# Minibinder design review: a Chloroflexota 4Fe-4S ferredoxin-type domain-containing protein

Target sequence: MTLAVPANRRAMLDRMTGQYSRDIIVDATRCSACMKCVEACKVAIAHEHPTREPVARITIKPAASEGSLHLPLLCRNCAEAPCVVACMTACRIRDGSGWVTTDYSRCVGCWMCVMTCPFGAIEAVHEEGLARKCDGCTSYDIPPCVAVCEPGALQVASYGNFAHERRQRFGARARSTSLPG

Starting binder: PPFNSEYYTNEDMIRTVERILDLLDKSPDDPEQYERNVFALEFQTYMFVKYTEDEDLRKKFEKVLKKARKLIRAFRGGEDDKQEIIEEIREILQ

The two are predicted to dock like this:
């Protein structure tokens, strides 16, 4: 049990203080590759879309060697989203929640967004002919992948407060090295 | 990353073009979206001509590319033959 406010509850409180986006922060140094986030994502998708085979929108790239890091691959909700720019049919759109979401009826399976995502967060699902991406679970108080991540490798943070705090502490250069986009 | 055949199967390429045609069918009254779709058709077909390794498929996409460029001109000129051009493209891909 944590010694303070759990990360999930803290992230929800930060969102409630007027932050303009809800981003999922990845600290790979805490990832144990337990796969609970992958399973939680599948369960959430199956709940939202019970007639579709769930494809998780997060994957864990296992450490290539002993001593290297496991890498959670999921959407980072980039401010200047390469996937939006690459999508010529406008299926990737930033909605009122601040997340880049997807209208899959417009996806043509051209894979341009898969090739341009710097985080490897978009999967080409050849069987469906669709490029599947995390939509941020904005209908949930806490994204299920974050909620099950006991080590805190996945956390919810307000992008605006995170960038502001870094600027005050380390200046603009530190901010540019902390987040892509 | 560079485009190559390991990333796109022949099925993927044909499906992409067919889906763009379906999007054109669904957007005749949305000029902004229609424009996006006709340019997507031309661009993706150009890339497929350039990089596919299947010579028979490349020849089909060369014909599609000519029609896609004709479709762009018809769209910009307000012509009534856009749907006929779309169906001609479908015939090429069968």
């Amino acid at each position: 049990m944590t010694l303070a406010v759990p990360a999930n509850r803290r992230a929800m409180l930060d969102r409630m203080t007027g932050q303009y986006s809800r981003d999922i922060i990845v600290d790979a140094t805490r990832c144990s590759a337990c796969m609970k986030c992958v399973e939680a994502c599948k369960v959430a998708i199956a709940h939202e879309h019970p007639t579709r085979e769930p494809v998780a929108r997060i994957t864990i790239k296992p450490a290539a060697s002993e001593g290297s890091l496991h890498l959670p691959l999921l959407c980072r909700n980039c401010a200047e989203a390469p996937c939006v720019v690459a999508c010529m049919t406008a299926c990737r759109i930033r909605d009122g929640s601040g997340w880049v979401t997807t209208d899959y009826s417009r996806c043509v399976g051209c894979w341009m967004c898969v090739m341009t995502c710097p985080f490897g967060a978009i999967e080409a699902v050849h069987e469906e002919g669709l490029a599947r991406k995390c939509d941020g679970c904005t209908s949930y108080d806490i994204p299920p992948c974050v909620a099950v991540c006991e080590p805190g490798a996945l956390q919810v943070a307000s992008y605006g407060n995170f960038a502001h705090e870094r600027r005050q502490r380390f200046g603009a250069r530190a901010r540019s090295t902390s987040l892509p986009g | 990353p560079p485009f190559n055949s390991e990333y796109y199967t022949n099925e993927d390429m044909i499906r992409t073009v067919e889906r763009i045609l379906d999007l054109l069918d669904k957007s005749p009254d949305d000029p902004e979206q229609y424009e996006r779709n006709v340019f997507a058709l031309e661009f993706q077909t150009y890339m497929f001509v350039k990089y596919t390794e299947d010579e028979d498929l490349r020849k089909k996409f060369e014909k599609v590319l000519k029609k896609a460029r004709k479709l762009i001109r018809a769209f910009r000129g307000g012509e009534d033959d856009k749907q006929e051009i779309i169906e001609e493209i479908r015939e090429i891909l069968q």

The site on this Chloroflexota protein was mostly loop, including Met88–Ala90 and Cys107–Trp111, flanked by helical Arg106 and Met115 and by His126, Glu128 and Gly129. The 94-residue binder faced it with its N-terminal loop and first two helices. All structures and binding effects here came from computer prediction, not from experiments.

Mutated residues are the binder's, and their contact partners are the target's. The starting design served as the first lead.

## 1. Pro1→Gly/Leu23→Tyr

Pro1 rested on Met115, while Leu23 in helix 1 nestled against Thr89, Arg106 and Val108. This variant was predicted to bind far more loosely than the current lead. No reliable complex emerged. Tyrosine may have been too bulky for leucine's niche, though glycine could also have loosened the N-terminus.

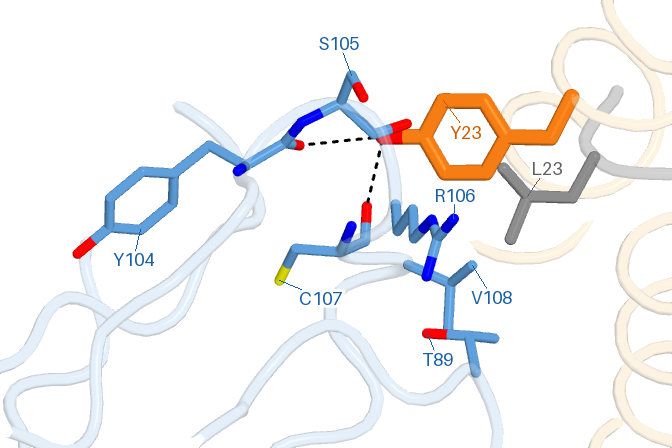
Leu23→Tyr near Thr89, Arg106 and Val108, with the old side chain gray, the new one orange and target residues blue. Throughout, dashed lines are the polar contacts of just the one model drawn; a bond that most other predictions lack is treated as absent in the text.

## 2. Asn37→Lys/Phe43→Ile

In helix 2, Asn37 grazed Thr89 and Phe43 lay against Met88. With these mutations in place, predicted binding fell steeply. The binder's placement became uncertain. Methionine sits well against aromatic rings, so losing the ring was a plausible cause, but Lys37 was not tested separately.

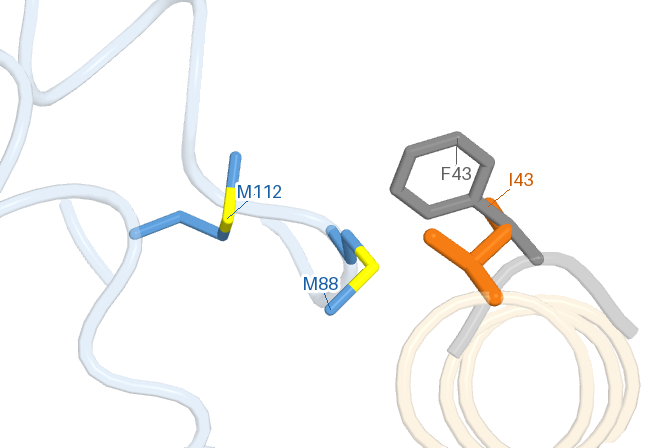
Phe43→Ile beside Met88 and Met112.

## 3. Arg19→Thr/Phe43→Ile

Arg19 in helix 1 lay along Val108 and Gly129 and hydrogen-bonded to the backbone of Glu128 and Gly129; Phe43 touched Met88. In the model, the variant performed far worse than the current lead. It found no dependable position. Threonine was probably too short to reach that backbone, although Ile43 could also have been responsible.

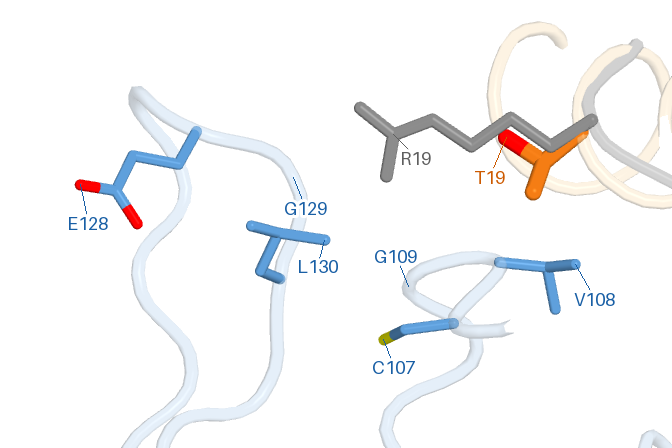
Arg19→Thr, laid onto the earlier design's pose, near Val108, Glu128 and Gly129.

## 4. Lys26→Arg/Gln44→Met

Lys26 in helix 1 had no lasting contact, and Gln44 in helix 2 touched Met88 and Cys110. Predicted binding surpassed that of the current lead, and both mutations were carried forward. Arg26 hydrogen-bonded to the Ser105 backbone. Met44 kept glutamine's partners, and its nonpolar side chain probably suited these sulfur-containing neighbours better than an amide. Either change could have supplied the gain.

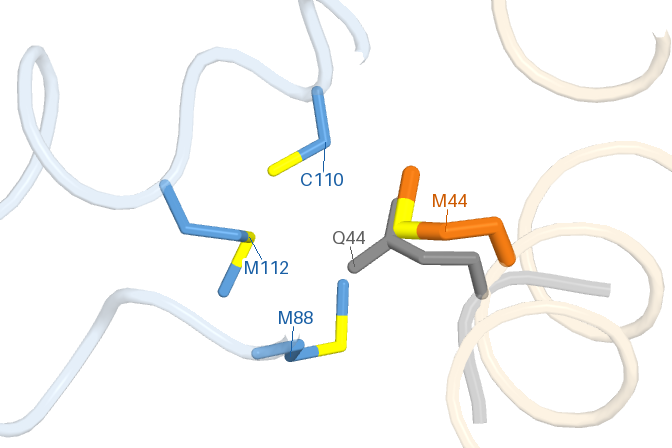
Gln44→Met among Met88, Cys110 and Met112.

## 5. Thr16→Val/Ala40→Lys

Thr16 in helix 1 touched Val108 and hydrogen-bonded to the backbone of Val108 and Gly109; Ala40 in helix 2 sat against Met88. The variant was predicted to bind much more loosely than the current lead.

Val16 touched Val108 and Cys110 but had no hydroxyl for the backbone bonds. Lys40 reached Met88 and Cys110, while Arg36 lost Ala90 and Met44 lost Met88, suggesting that lysine crowded helix 2 away.

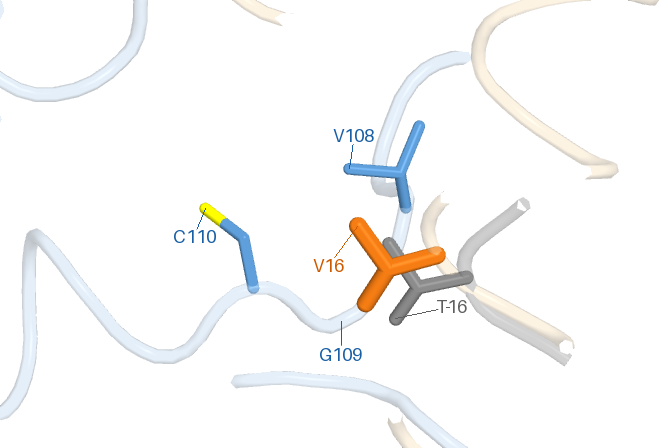
Thr16→Val beside Val108, Gly109 and Cys110.

## 6. Arg19→Lys/Ser27→Asp

Arg19 bridged Val108 and the Glu128–Gly129 backbone, while Ser27, in the loop after helix 1, had no regular partner. With these mutations, computed binding stayed level, and neither was kept.

Lys19 preserved the backbone bonds but no longer lay against Gly129. Asp27 formed a salt bridge with Arg106, and Arg26 gained contact with Ser105 and the like-charged Arg106. Gains and losses may have cancelled.

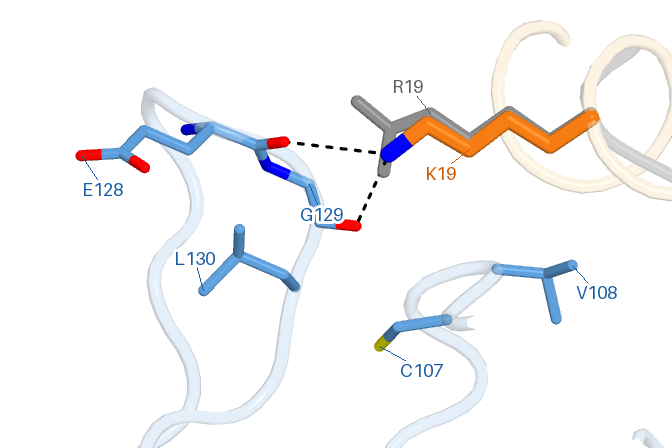
Arg19→Lys near Val108, Glu128 and Gly129.

## 7. Arg15→Ser/Ala40→Lys

Arg15 in helix 1 leaned on Gly129, and Ala40 on Met88. Against the target, the variant was predicted to perform far worse than the current lead. The model could not place it with confidence. Lys40 may again have crowded Met88, and serine probably could not reach Gly129.

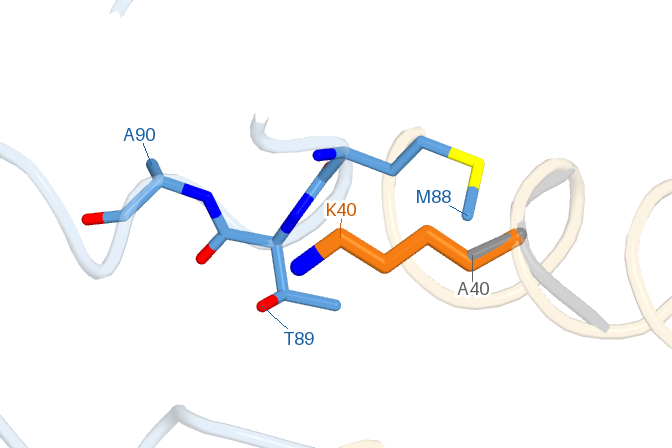
Ala40→Lys, laid onto the earlier design's pose, near Met88, Thr89 and Ala90.

## 8. Leu23→Ile/Ala40→Lys

Leu23 fitted among Thr89, Arg106 and Val108, and Ala40 adjoined Met88. Modelled binding trailed that of the current lead by a wide margin. There was no trustworthy pose. Lys40 had now accompanied steep losses with three different partner mutations, making it the likelier cause and leaving isoleucine's effect unresolved.

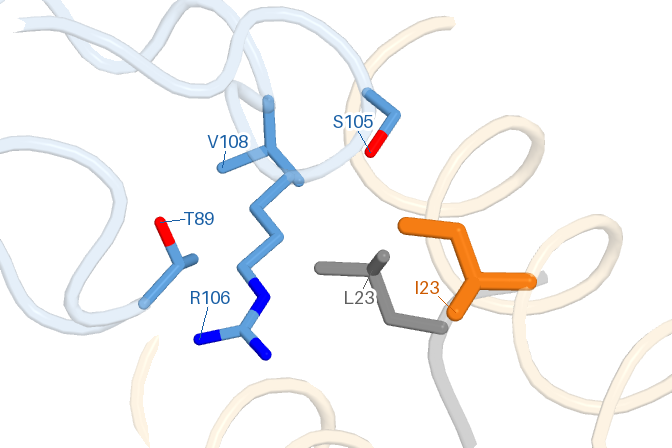
Leu23→Ile near Thr89, Arg106 and Val108.

## 9. Tyr8→Phe/Arg26→Glu

Tyr8, in the N-terminal loop, hydrogen-bonded to the Cys110 backbone and touched Cys110, Trp111 and Met115; Arg26 bonded to the Ser105 backbone. The variant was predicted to bind more loosely than the current lead.

Phe8 stayed against Cys110 and Trp111 but lost Met115 and, lacking a hydroxyl, the hydrogen bond. Glu26 found no partner, and Arg19 swapped Glu128 and Gly129 for the Ser105 backbone. The lost polar anchoring likely mattered.

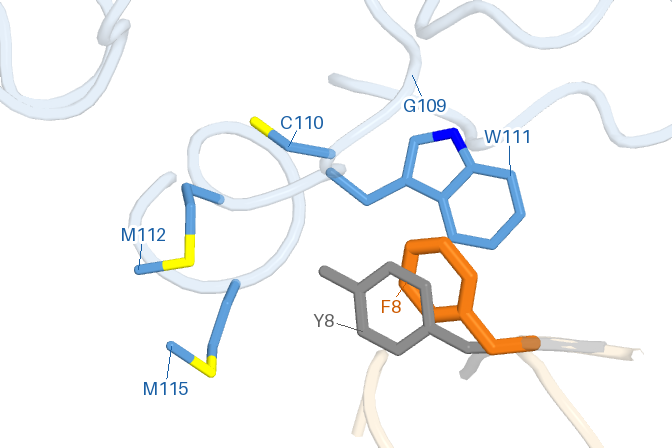
Tyr8→Phe near Cys110, Trp111 and Met115.

## 10. Gln33→Asn/Arg36→Val

In helix 2, Gln33 hydrogen-bonded to the Thr89 backbone and Arg36 covered Ala90. With this pair in place, predicted binding fell. Asn33 bonded to Arg106 instead, and Val36 touched Thr89. The shorter side chains may have covered this loop less well, and branched valine is a poor helix former.

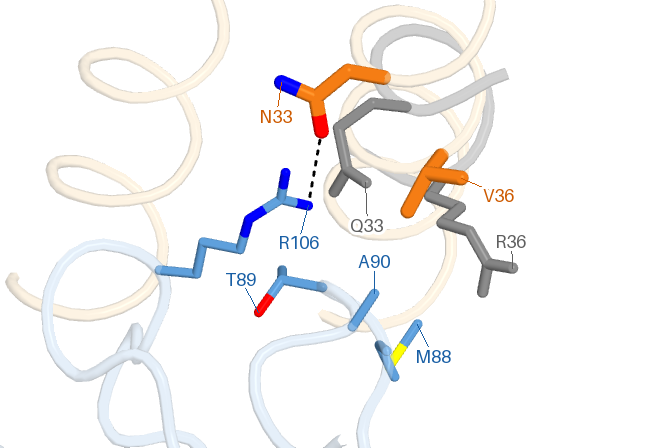
Gln33→Asn/Arg36→Val near Thr89, Ala90 and Arg106.

## 11. Arg15→Gln/Phe43→Asn

Arg15 rested on Gly129, and Phe43 on Met88. The variant's computed performance was far worse than the current lead's. Gln15 made no lasting contact, and Asn43 still touched Met88, though a small amide probably replaced the ring poorly. New contacts from Phe3 to Met112 and from Tyr8 to the Gly109 backbone did not compensate.

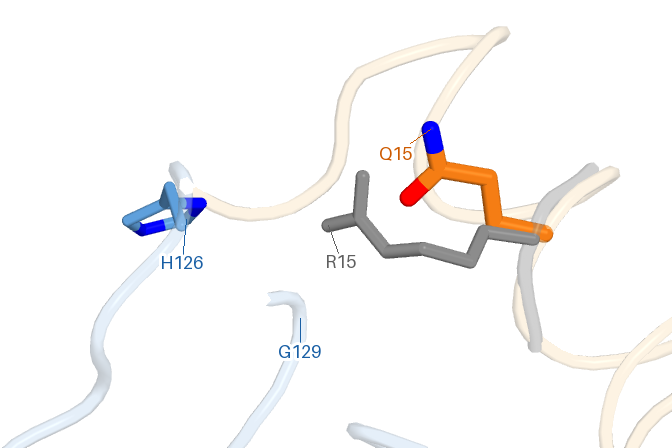
Arg15→Gln near His126 and Gly129.

## 12. Asp12→Gln/Arg19→Pro

Asp12 in helix 1 hydrogen-bonded to His126, and Arg19 held the Glu128–Gly129 backbone. Predicted binding lagged far behind that of the current lead. No convincing arrangement was found. Proline could not donate those hydrogen bonds and probably distorted the helix, obscuring any effect of Gln12.

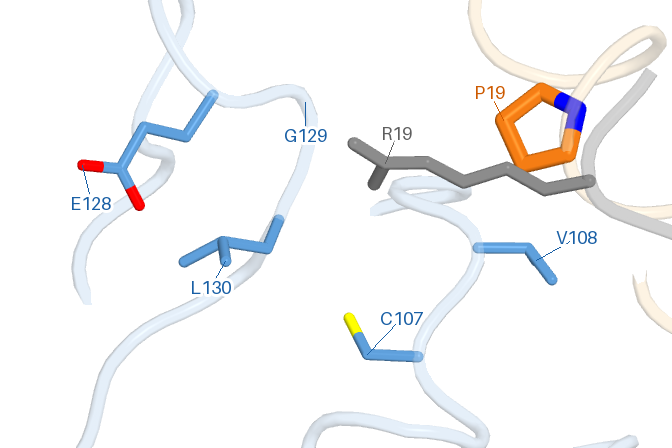
Arg19→Pro near Val108, Glu128 and Gly129.

## 13. Arg26→Lys/Glu53→Lys

Arg26 bonded to the Ser105 backbone, whereas the loop residue Glu53 had no steady partner. The variant was predicted to bind much like the current lead, which was retained.

Neither lysine engaged the target. Phe3 and Met44 picked up Met112, and Thr16 no longer nestled against Val108. Reverting position 26 at little apparent cost hinted that Met44 mattered more in trial 4.

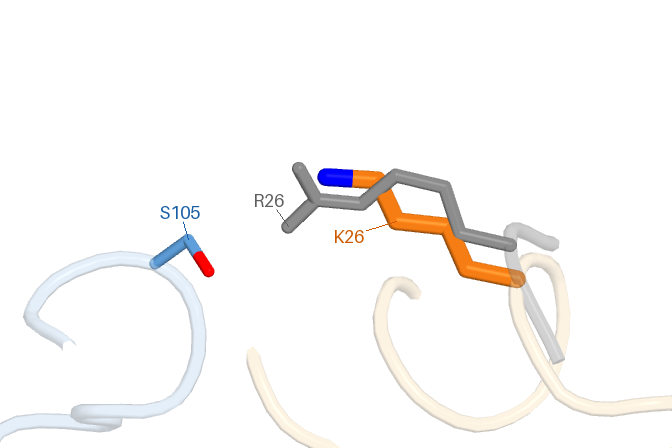
Arg26→Lys beside Ser105.

## 14. Arg15→Glu/Phe43→Lys

Arg15 contacted Gly129, and Phe43 contacted Met88. With these substitutions, modelled binding dropped sharply. Glu15 had no partner, and Lys43 brought a charge against nonpolar Met88. Tyr8 gained a bond to the Gly109 backbone, but Thr16 lost its own, and Arg19 lost its bonds to Glu128 and Gly129. Helix 1 may have shifted, perhaps repelled by Glu128.

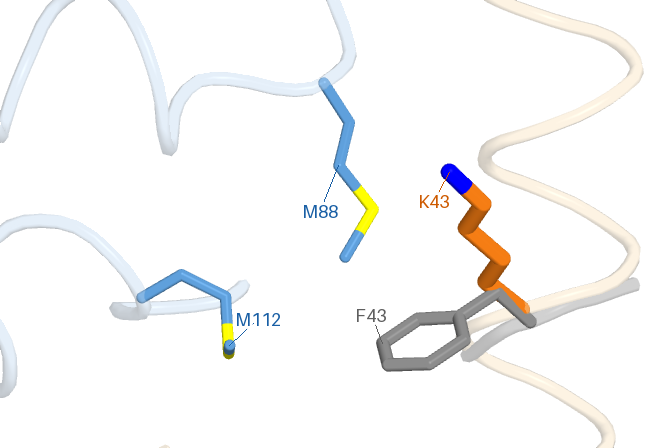
Phe43→Lys beside Met88 and Met112.

## 15. Ser27→Asp/Gln33→Arg

Ser27 had no regular contact, and Gln33 bonded to the Thr89 backbone. Against the target, this variant was predicted to perform better than the current lead, and both mutations were carried forward.

Asp27 formed a salt bridge with Arg106. Arg33 left Thr89 to lie against Arg106, as did Arg26, which also gained a bond to Ser105. Arginines can stack despite their like charges, and Asp27 probably eased the repulsion. Since Asp27 had brought no net gain alongside Lys19, the credit stayed with the pair.

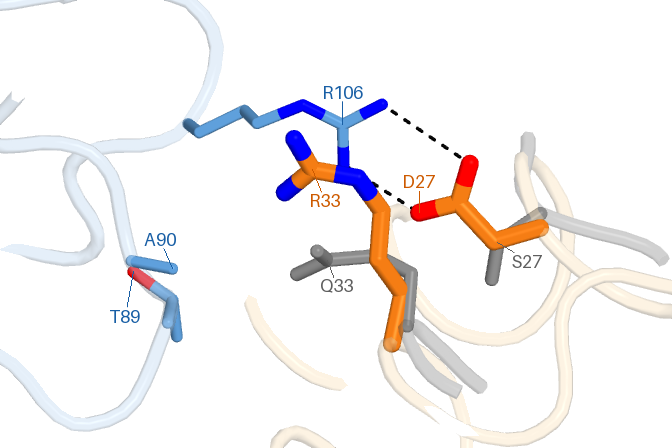
Ser27→Asp/Gln33→Arg near Thr89, Ala90 and Arg106.

## 16. Arg19→Lys/Glu42→Leu

Arg19 spanned Val108, Glu128 and Gly129, while Glu42 in helix 2 made no lasting contact. Computed binding trailed that of the current lead. Lys19 again kept the backbone bonds without lying against Gly129, and Leu42 stayed clear of the target. As trial 6 also allowed, arginine's flat end may have fitted better, though an indirect effect of Leu42 remained possible.

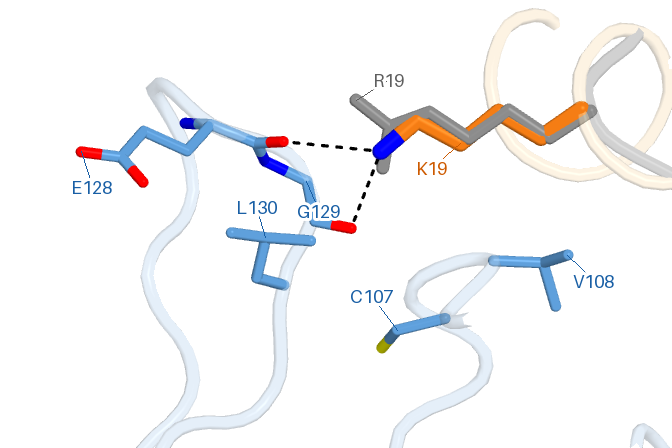
Arg19→Lys near Val108, Glu128 and Gly129.

## 17. Phe43→Tyr/Glu55→Lys

Phe43 by now touched Met88 and Met112, and Glu55 in helix 3 had no partner. The variant was predicted to bind about as tightly as the current lead and was not adopted. Tyr43 kept Met88 but lost Met112, and Lys55 did not engage. Retaining an aromatic ring was apparently sufficient.

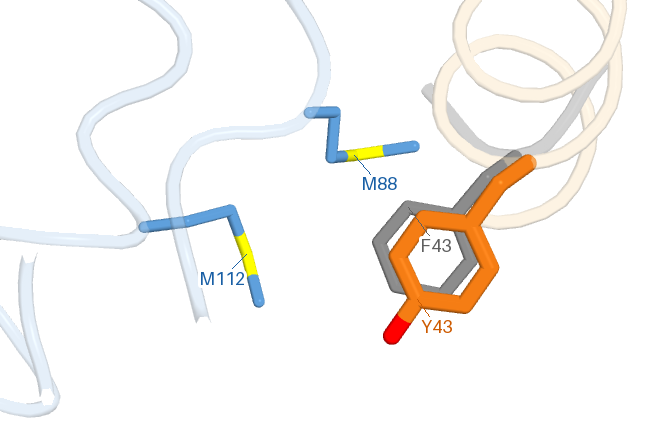
Phe43→Tyr beside Met88 and Met112.

## The best design

The best design came from trial 15 and carried Lys26→Arg/Ser27→Asp/Gln33→Arg/Gln44→Met. It was predicted to bind far better than the start, with a confidently modelled interface.

Final binder: PPFNSEYYTNEDMIRTVERILDLLDRDPDDPERYERNVFALEFMTYMFVKYTEDEDLRKKFEKVLKKARKLIRAFRGGEDDKQEIIEEIREILQ

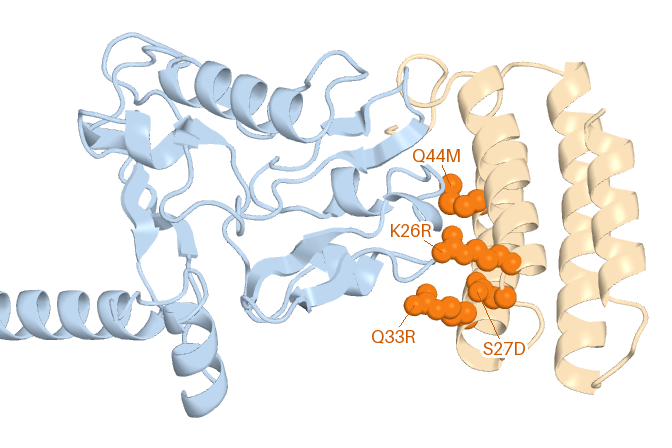
The whole final complex, with the target pale blue, the binder pale orange and side chains that differ from the start as orange spheres.

## What this target wants

Because mutations came in pairs, single-position preferences remained inferences. The predictions favored hydrogen-bond donors facing the target's exposed backbone: Tyr8 for Cys110, Thr16 for Val108 and Gly109, and long, basic Arg19 for Glu128 and Gly129. Asp12 at His126, Arg15 at Gly129, Ile20 and Leu23 at Val108, and Arg36 at Ala90 supported the interface.

Around the target's Met88, they favored a small residue at binder position 40, an aromatic ring at 43 and methionine at 44. Around its Arg106, they favored acidic Asp27 together with Arg33, with Arg26 alongside.

They disfavored variants that put lysine at 40, removed the ring at 43 or the hydroxyl at 8 or 16, or replaced Arg15, Leu23 or Arg36. Short residues or proline at 19 were also best avoided, and charge reversals at 53 and 55, which lacked target contacts, showed no predicted benefit.